Variants of a minibinder against dihydrofolate reductase

The target was dihydrofolate reductase from Enterobacteriaceae: MRMIAAVGRNFEIGRGNELPWKCSADLRLFRELTHGFTVIMGRKTAQSLGKPLPGRRNVMLTRSQGIEVPQGIQSASVERCLREFPNAWVIGGSAVYEAMLSHVTEVWLSHINVEVPDADAFFPFEAMRQMGFEAVDVVNEFIGDDNSPSFKQIVYRKMK

The starting binder had 64 residues: MTPLEILEKFLKKYGSGFIINYELLVSEEDLEKVKNFLAKHKISRMINRVRIGKNFRVRLSVIP

Computed backbone of the complex, before any changes:
Amino acid sequence: MRMIAAVGRNFEIGRGNELPWKCSADLRLFRELTHGFTVIMGRKTAQSLGKPLPGRRNVMLTRSQGIEVPQGIQSASVERCLREFPNAWVIGGSAVYEAMLSHVTEVWLSHINVEVPDADAFFPFEAMRQMGFEAVDVVNEFIGDDNSPSFKQIVYRKMK
Amino acid sequence: MTPLEILEKFLKKYGSGFIINYELLVSEEDLEKVKNFLAKHKISRMINRVRIGKNFRVRLSVIP
């Protein structure tokens, strides 16, 4: 199981339930990496999608039964996800990243070269580092322009 | 011909839109020169990179 996120310079991932930047290059990279896999997300992320991500099994992580699940998305517990979807990507938000950090083998972070002073959601980068995840590869770098920020995509692995 | 000389020739002959799916084997120093060249000319590209010894195999691709 792997984790993927796009983060600002201060590990920002959201502002008012929205992405705090527009970066089509990162969105296309996200689509290419996750296509054909199961994606695991929290309720807020599932509700914000408008429709399920195409070409991927969409799973909303929940501890509760009988909760409302958006159309085209299935719900599952952490235990069920680990058993049934070992090759899934965890795609956010903050609470789901925090809950799943102990269960993933890789964290793929796109470090977007922006700051968002009014961000209200953050990736748990400190907790990730305290668990022993270390940067092992820079796999993609995007040279930005006037309309799109630059970024580096870094793979972090937990050293056994 | 150095990787930077190749890119300069493509830019001159075809403009910035022709540098697609081009693979290079470069040192770390030359990779930084390629990145700086792209930035200087405002050429936005994805650089997929794989370390091979002291060098990198890089693919430059357009934004889809």

The site ran along the target's strand from Asp137 to Ile143 and the following loop, with helical Ala25 and Arg28 nearby. The binder paired its second strand with that strand and laid its second helix alongside. All structures and binding outcomes here were predicted by a model, not measured. Mutated residues always belong to the binder.

1. The first design changed lysine 35 to arginine. This helix lysine lay against target Glu141 and Ile143, forming a salt bridge with the glutamate near target Lys152. The design ranked about level with the start, which was retained. Arginine kept the bridge and the like-charged neighbour but lost the packing, suggesting that either cation could serve.

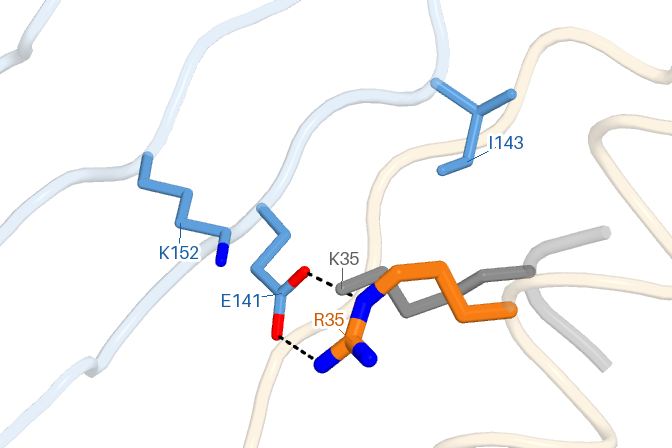
Lysine 35 to arginine, with the old side chain gray, the new one orange, and target Glu141, Ile143 and Lys152 blue. Throughout, dashed lines are the polar contacts of just the one model drawn; the text follows the consensus of the predictions, so the two can differ.

2. Isoleucine 63 to tyrosine altered a loop residue resting on target Ala25 and Phe142. This design ranked lower than the start. The model could not place it confidently; perhaps the ring was too bulky there.

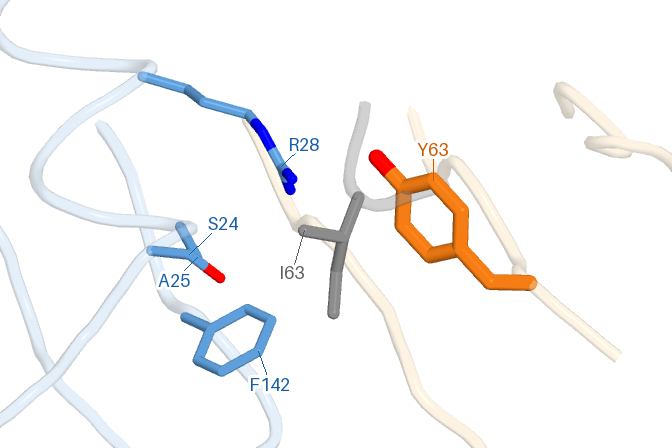
Isoleucine 63 to tyrosine, beside target Ala25, Arg28 and Phe142.

3. Alanine 39 to phenylalanine, lysine 42 to arginine and asparagine 48 to tryptophan came together. Ala39 and Lys42 grazed target Ile143 and Asp146 respectively, while Asn48 hydrogen-bonded to target Asn140 and the Val139 backbone. The result was a poorer predicted binder, with an uncertain pose. Tryptophan probably could not reproduce the amide's bonds, though its effect was not isolated.

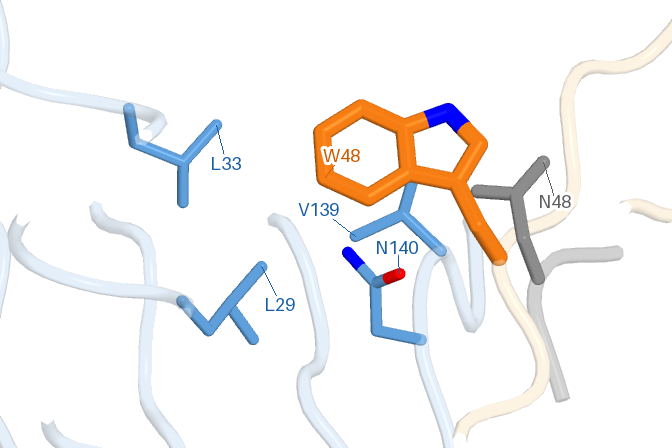
Asparagine 48 to tryptophan, near target Val139 and Asn140.

4. Serine 44 to threonine, arginine 45 to lysine and methionine 46 to phenylalanine changed the entry to the pairing strand. Ser44 hydrogen-bonded to target Asp145, Arg45 paired backbones with target Ile143, and Met46 nestled among target Ala25, Leu29, Asn140, Phe142 and Phe151. The design ranked far lower than the start. No reliable complex emerged to show which mutation was responsible.

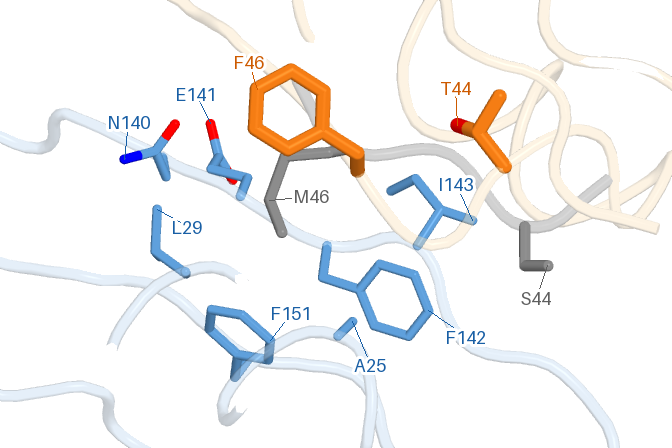
Methionine 46 to phenylalanine and serine 44 to threonine, with target Ala25, Phe142 and Phe151.

5. This design combined asparagine 48 to glutamine, arginine 49 to valine and proline 64 to aspartate. Asn48 bonded to target Val139 and Asn140, Arg49 to target Val138, Val139 and Glu141, and Pro64 leaned on target Arg28. By the model, it was far less likely to bind. Its placement was unresolved, but losing arginine's salt bridge to Glu141 was one plausible cost.

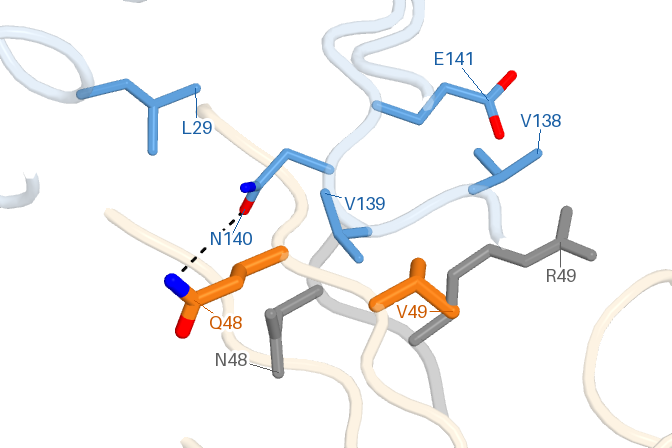
Arginine 49 to valine and asparagine 48 to glutamine, along target Val138 to Glu141.

6. Methionine 46 to phenylalanine, asparagine 48 to serine and arginine 49 to methionine replaced strand side chains that met the target at Phe142, Asn140 and Glu141, among other residues. The design ranked far lower and had no dependable pose. Serine's shorter reach and methionine's lack of charge may both have weakened the polar contacts.

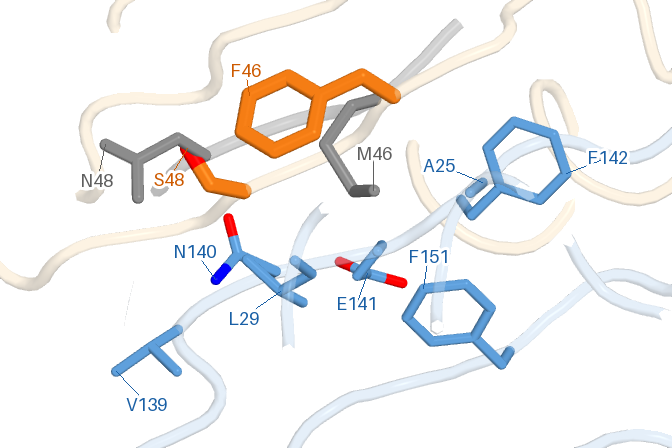
Methionine 46 to phenylalanine and asparagine 48 to serine, with target Val139, Asn140 and Phe142.

7. Leucine 38 to isoleucine reshaped a helix residue lying against target Ile143. It gave a poorer predicted binder than the start, with no trustworthy placement. Branching nearer the backbone may have suited the helix or the contact less well, despite similar size and hydrophobicity.

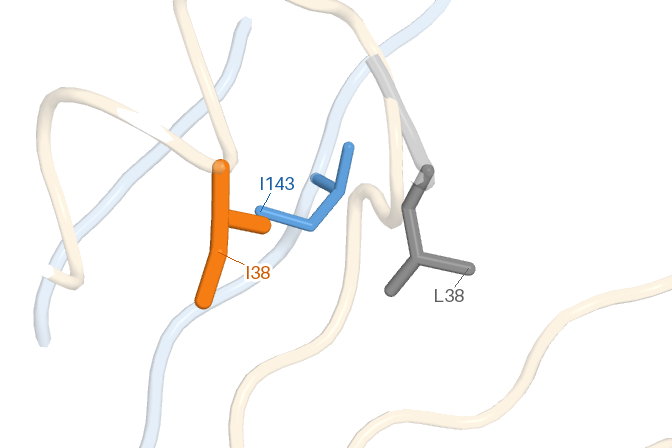
Leucine 38 to isoleucine, beside target Ile143.

8. Leucine 31 to glycine removed a helix side chain that only brushed target Glu141. The ranking fell far below the start's, and the pose was uncertain. So slight a contact hardly explained this; glycine more likely destabilized the binder's own helix.

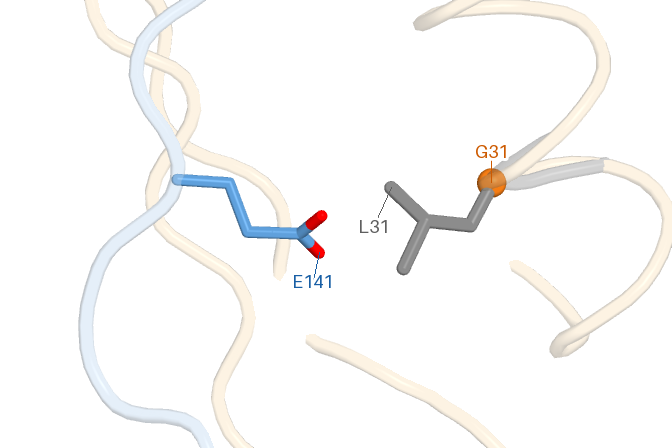
Leucine 31 to glycine, near target Glu141.

9. Leucine 38 to alanine, serine 44 to alanine and arginine 49 to tyrosine changed residues whose target partners included Ile143, Asp145 and Glu141, respectively. The model judged binding far less likely and settled on no clear arrangement. Hydrophobic bulk, a hydroxyl and a positive charge had gone together, and any could have mattered.

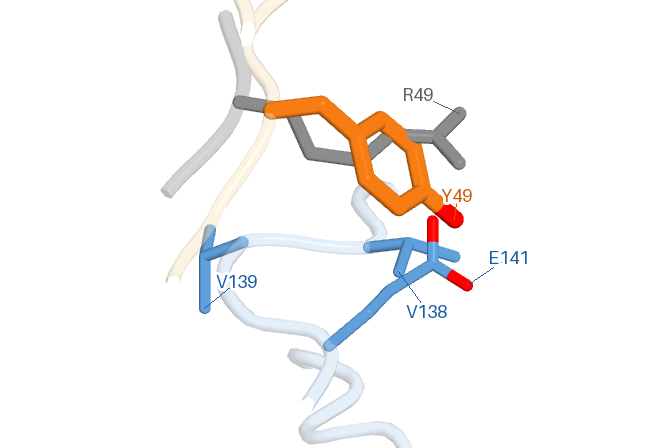
Arginine 49 to tyrosine, with target Val138, Val139 and Glu141.

10. Arginine 45 to serine changed a strand residue that held target Ile143 only through its backbone. The design ranked higher than the start and became the best design so far. The backbone bond persisted, binder Lys42 settled against target Asp146, and binder Ile63 lost contact with target Ala25. A smaller side chain may have let the neighbouring loop sit closer.

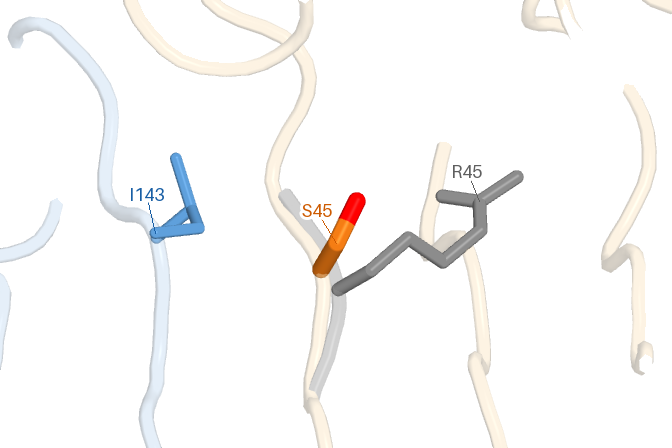
Arginine 45 to serine, opposite target Ile143.

11. Lysine 42 to tyrosine, serine 45 to leucine and isoleucine 63 to leucine were made in the Ser45 design. Lys42 had a salt bridge to target Asp146, Ser45 paired with target Ile143, and Ile63 touched target Phe142. This was a far poorer predicted binder, which the model could not position reliably. Losing the bridge was one possible cause.

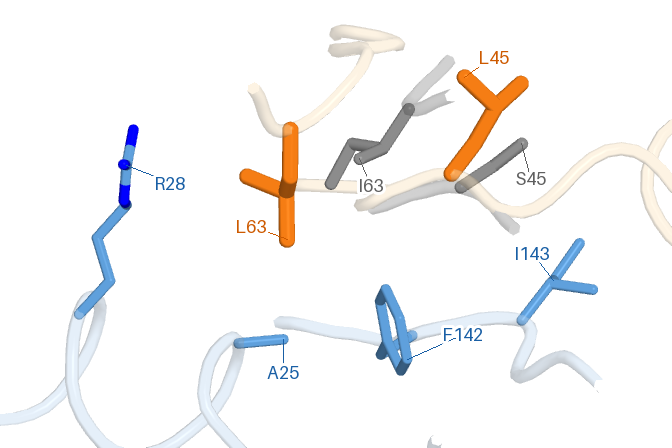
Serine 45 to leucine and isoleucine 63 to leucine, with target Ala25, Phe142 and Ile143.

12. Methionine 46 to asparagine put an amide where the binder had contacted target Ala25, Asn140, Phe142 and Phe151. It ranked far lower than the best design so far. The pose was doubtful, but a short polar group would probably fit this largely nonpolar patch badly.

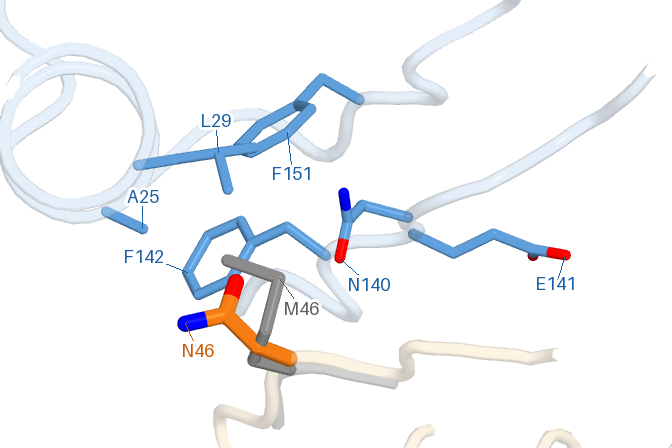
Methionine 46 to asparagine, among target Ala25, Asn140, Phe142 and Phe151.

13. Lysine 35 to glutamate, lysine 42 to histidine and isoleucine 47 to phenylalanine were combined. The lysines had bridged to target Glu141 and Asp146, while Ile47 paired backbones with target Glu141 and lay against it and Ile143. Binding became far less likely by the model, with no convincing pose. Repulsion between the new glutamate and Glu141 may have contributed.

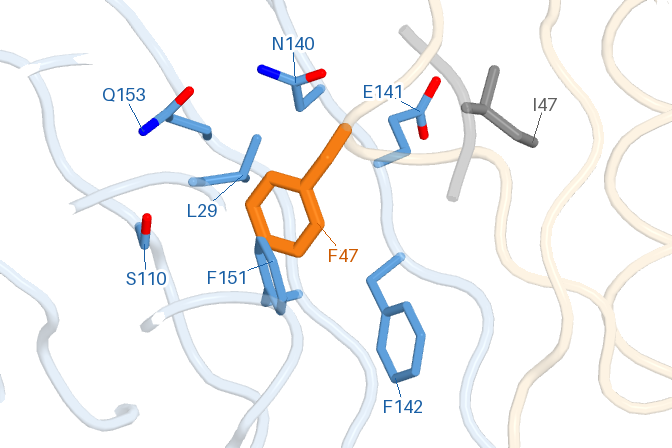
Isoleucine 47 to phenylalanine, with target Asn140, Glu141, Phe142 and Phe151.

14. Serine 45 to alanine took the hydroxyl from the residue paired with target Ile143. The ranking was essentially unchanged, and serine stayed. The backbone bond survived, although binder Lys42 no longer packed against target Asp146, so neither that packing nor the hydroxyl seemed essential.

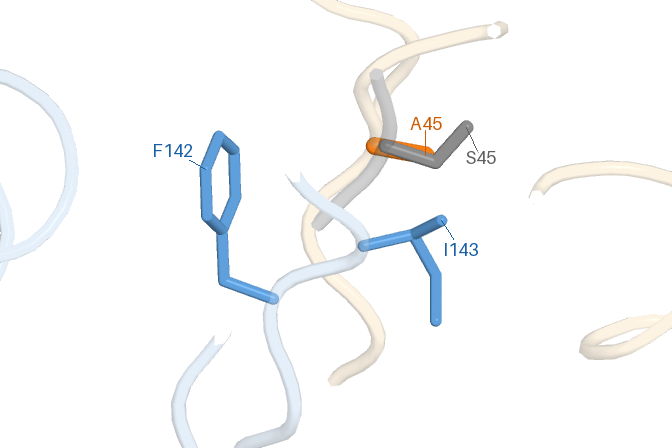
Serine 45 to alanine, beside target Phe142 and Ile143.

15. Serine 44 to proline changed a loop residue that touched target Phe142 and hydrogen-bonded to target Asp145. The design ranked alongside the best design so far and was not kept. Proline lay against both residues, perhaps offsetting the lost bond.

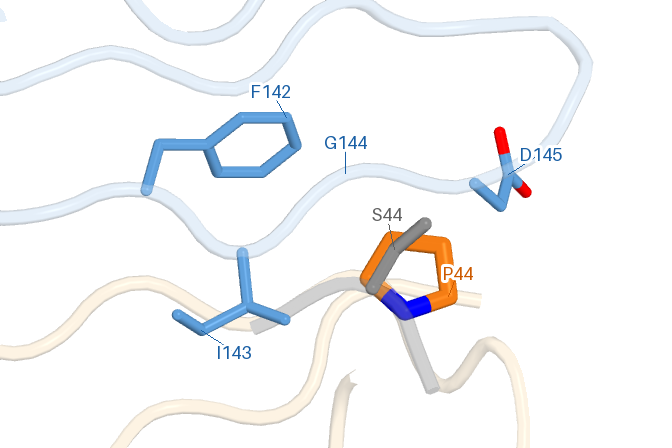
Serine 44 to proline, along target Phe142 to Asp145.

16. Methionine 46 to serine shortened the side chain reaching target Ala25, Asn140, Phe142 and Phe151. A poorer predicted binder resulted. Serine only skimmed target Ala25, Glu141 and Phe142, and new packing between binder Ser45 and target Ile143 apparently did not make up for the vacated patch.

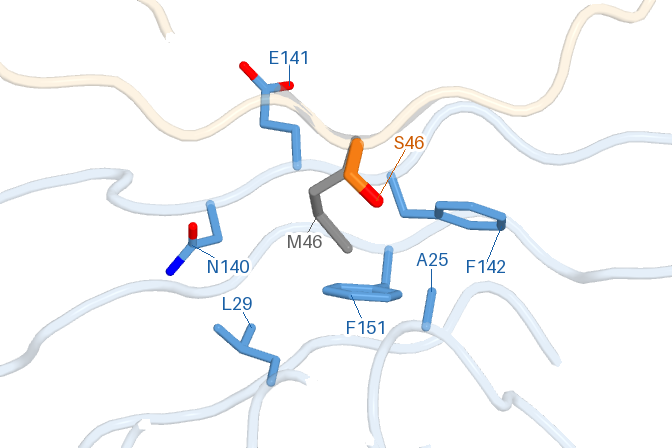
Methionine 46 to serine, with target Ala25, Glu141, Phe142 and Phe151.

17. This design joined serine 44 to proline, methionine 46 to phenylalanine and serine 61 to glutamate. Ser44 had met target Phe142 and Asp145, Met46 had covered the nonpolar patch, and Ser61, on the third strand, had no lasting target contact. It ranked far higher and became the best design so far. Glu61 formed a salt bridge with target Arg28, Phe46 lay against target Ala25, Arg28 and Phe142, and Pro44 against target Phe142 and Asp145; binder Ile47 lost its packing against target Glu141. Proline alone had been neutral and phenylalanine had appeared in far lower-ranked combinations, so the bridge was an attractive explanation, but it was never tested separately.

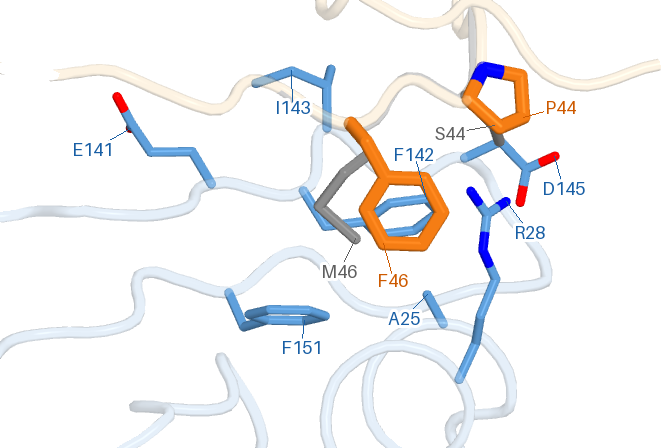
Methionine 46 to phenylalanine and serine 44 to proline, with target Ala25, Arg28, Phe142 and Asp145.

18. With those three mutations carried forward, arginine 49 to histidine altered the residue that lay along target Val138 and Val139 and bridged to target Glu141. The design ranked far lower. Histidine kept the bonds to both valine backbones but offered Glu141 only a hydrogen bond and packed against Val138 alone; binder Lys35 also slipped off target Ile143. Arginine's charge and reach both appeared to matter.

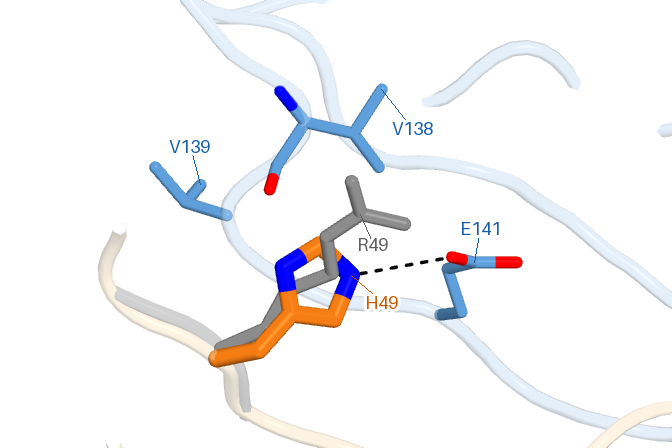
Arginine 49 to histidine, facing target Val138, Val139 and Glu141.

19. Alanine 39 to leucine enlarged a helix residue that scarcely reached target Ile143. It ranked about the same as the best design so far, so alanine remained. Leucine did rest on Ile143, but more packing there apparently added little.

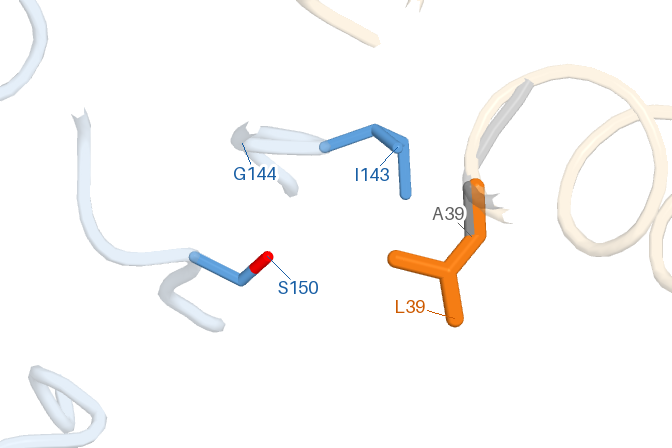
Alanine 39 to leucine, near target Ile143, Gly144 and Ser150.

Design 17 was best overall, a far better predicted binder than the start, with a confidently modelled interface. It carried Pro44, Ser45, Phe46 and Glu61: MTPLEILEKFLKKYGSGFIINYELLVSEEDLEKVKNFLAKHKIPSFINRVRIGKNFRVRLEVIP

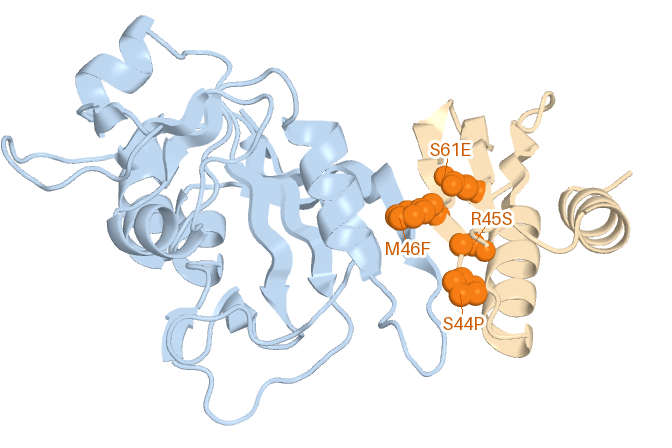
The final complex, with the target pale blue, the binder pale orange and side chains differing from the start as orange spheres.

The predictions favored a binder strand paired through positions 45, 47 and 49 with target Ile143, Glu141 and Val139. Along it they preferred a small residue at 45, a large hydrophobic one at 46 against target Ala25 and Phe142, and arginine at 49 reaching target Glu141. Nonpolar Ile47 and hydrogen-bonding Asn48 were retained, though only tested in combinations.

Around that strand, the favored binder had a cation at 35 for target Glu141, leucine at 38 for target Ile143, serine or proline at 44, and isoleucine at 63. Its Lys42 and Glu61 complemented target Asp146 and Arg28, although neither was varied alone. The predictions argued against short polar residues at 46, replacing Arg49, glycine at 31, isoleucine at 38 and tyrosine at 63.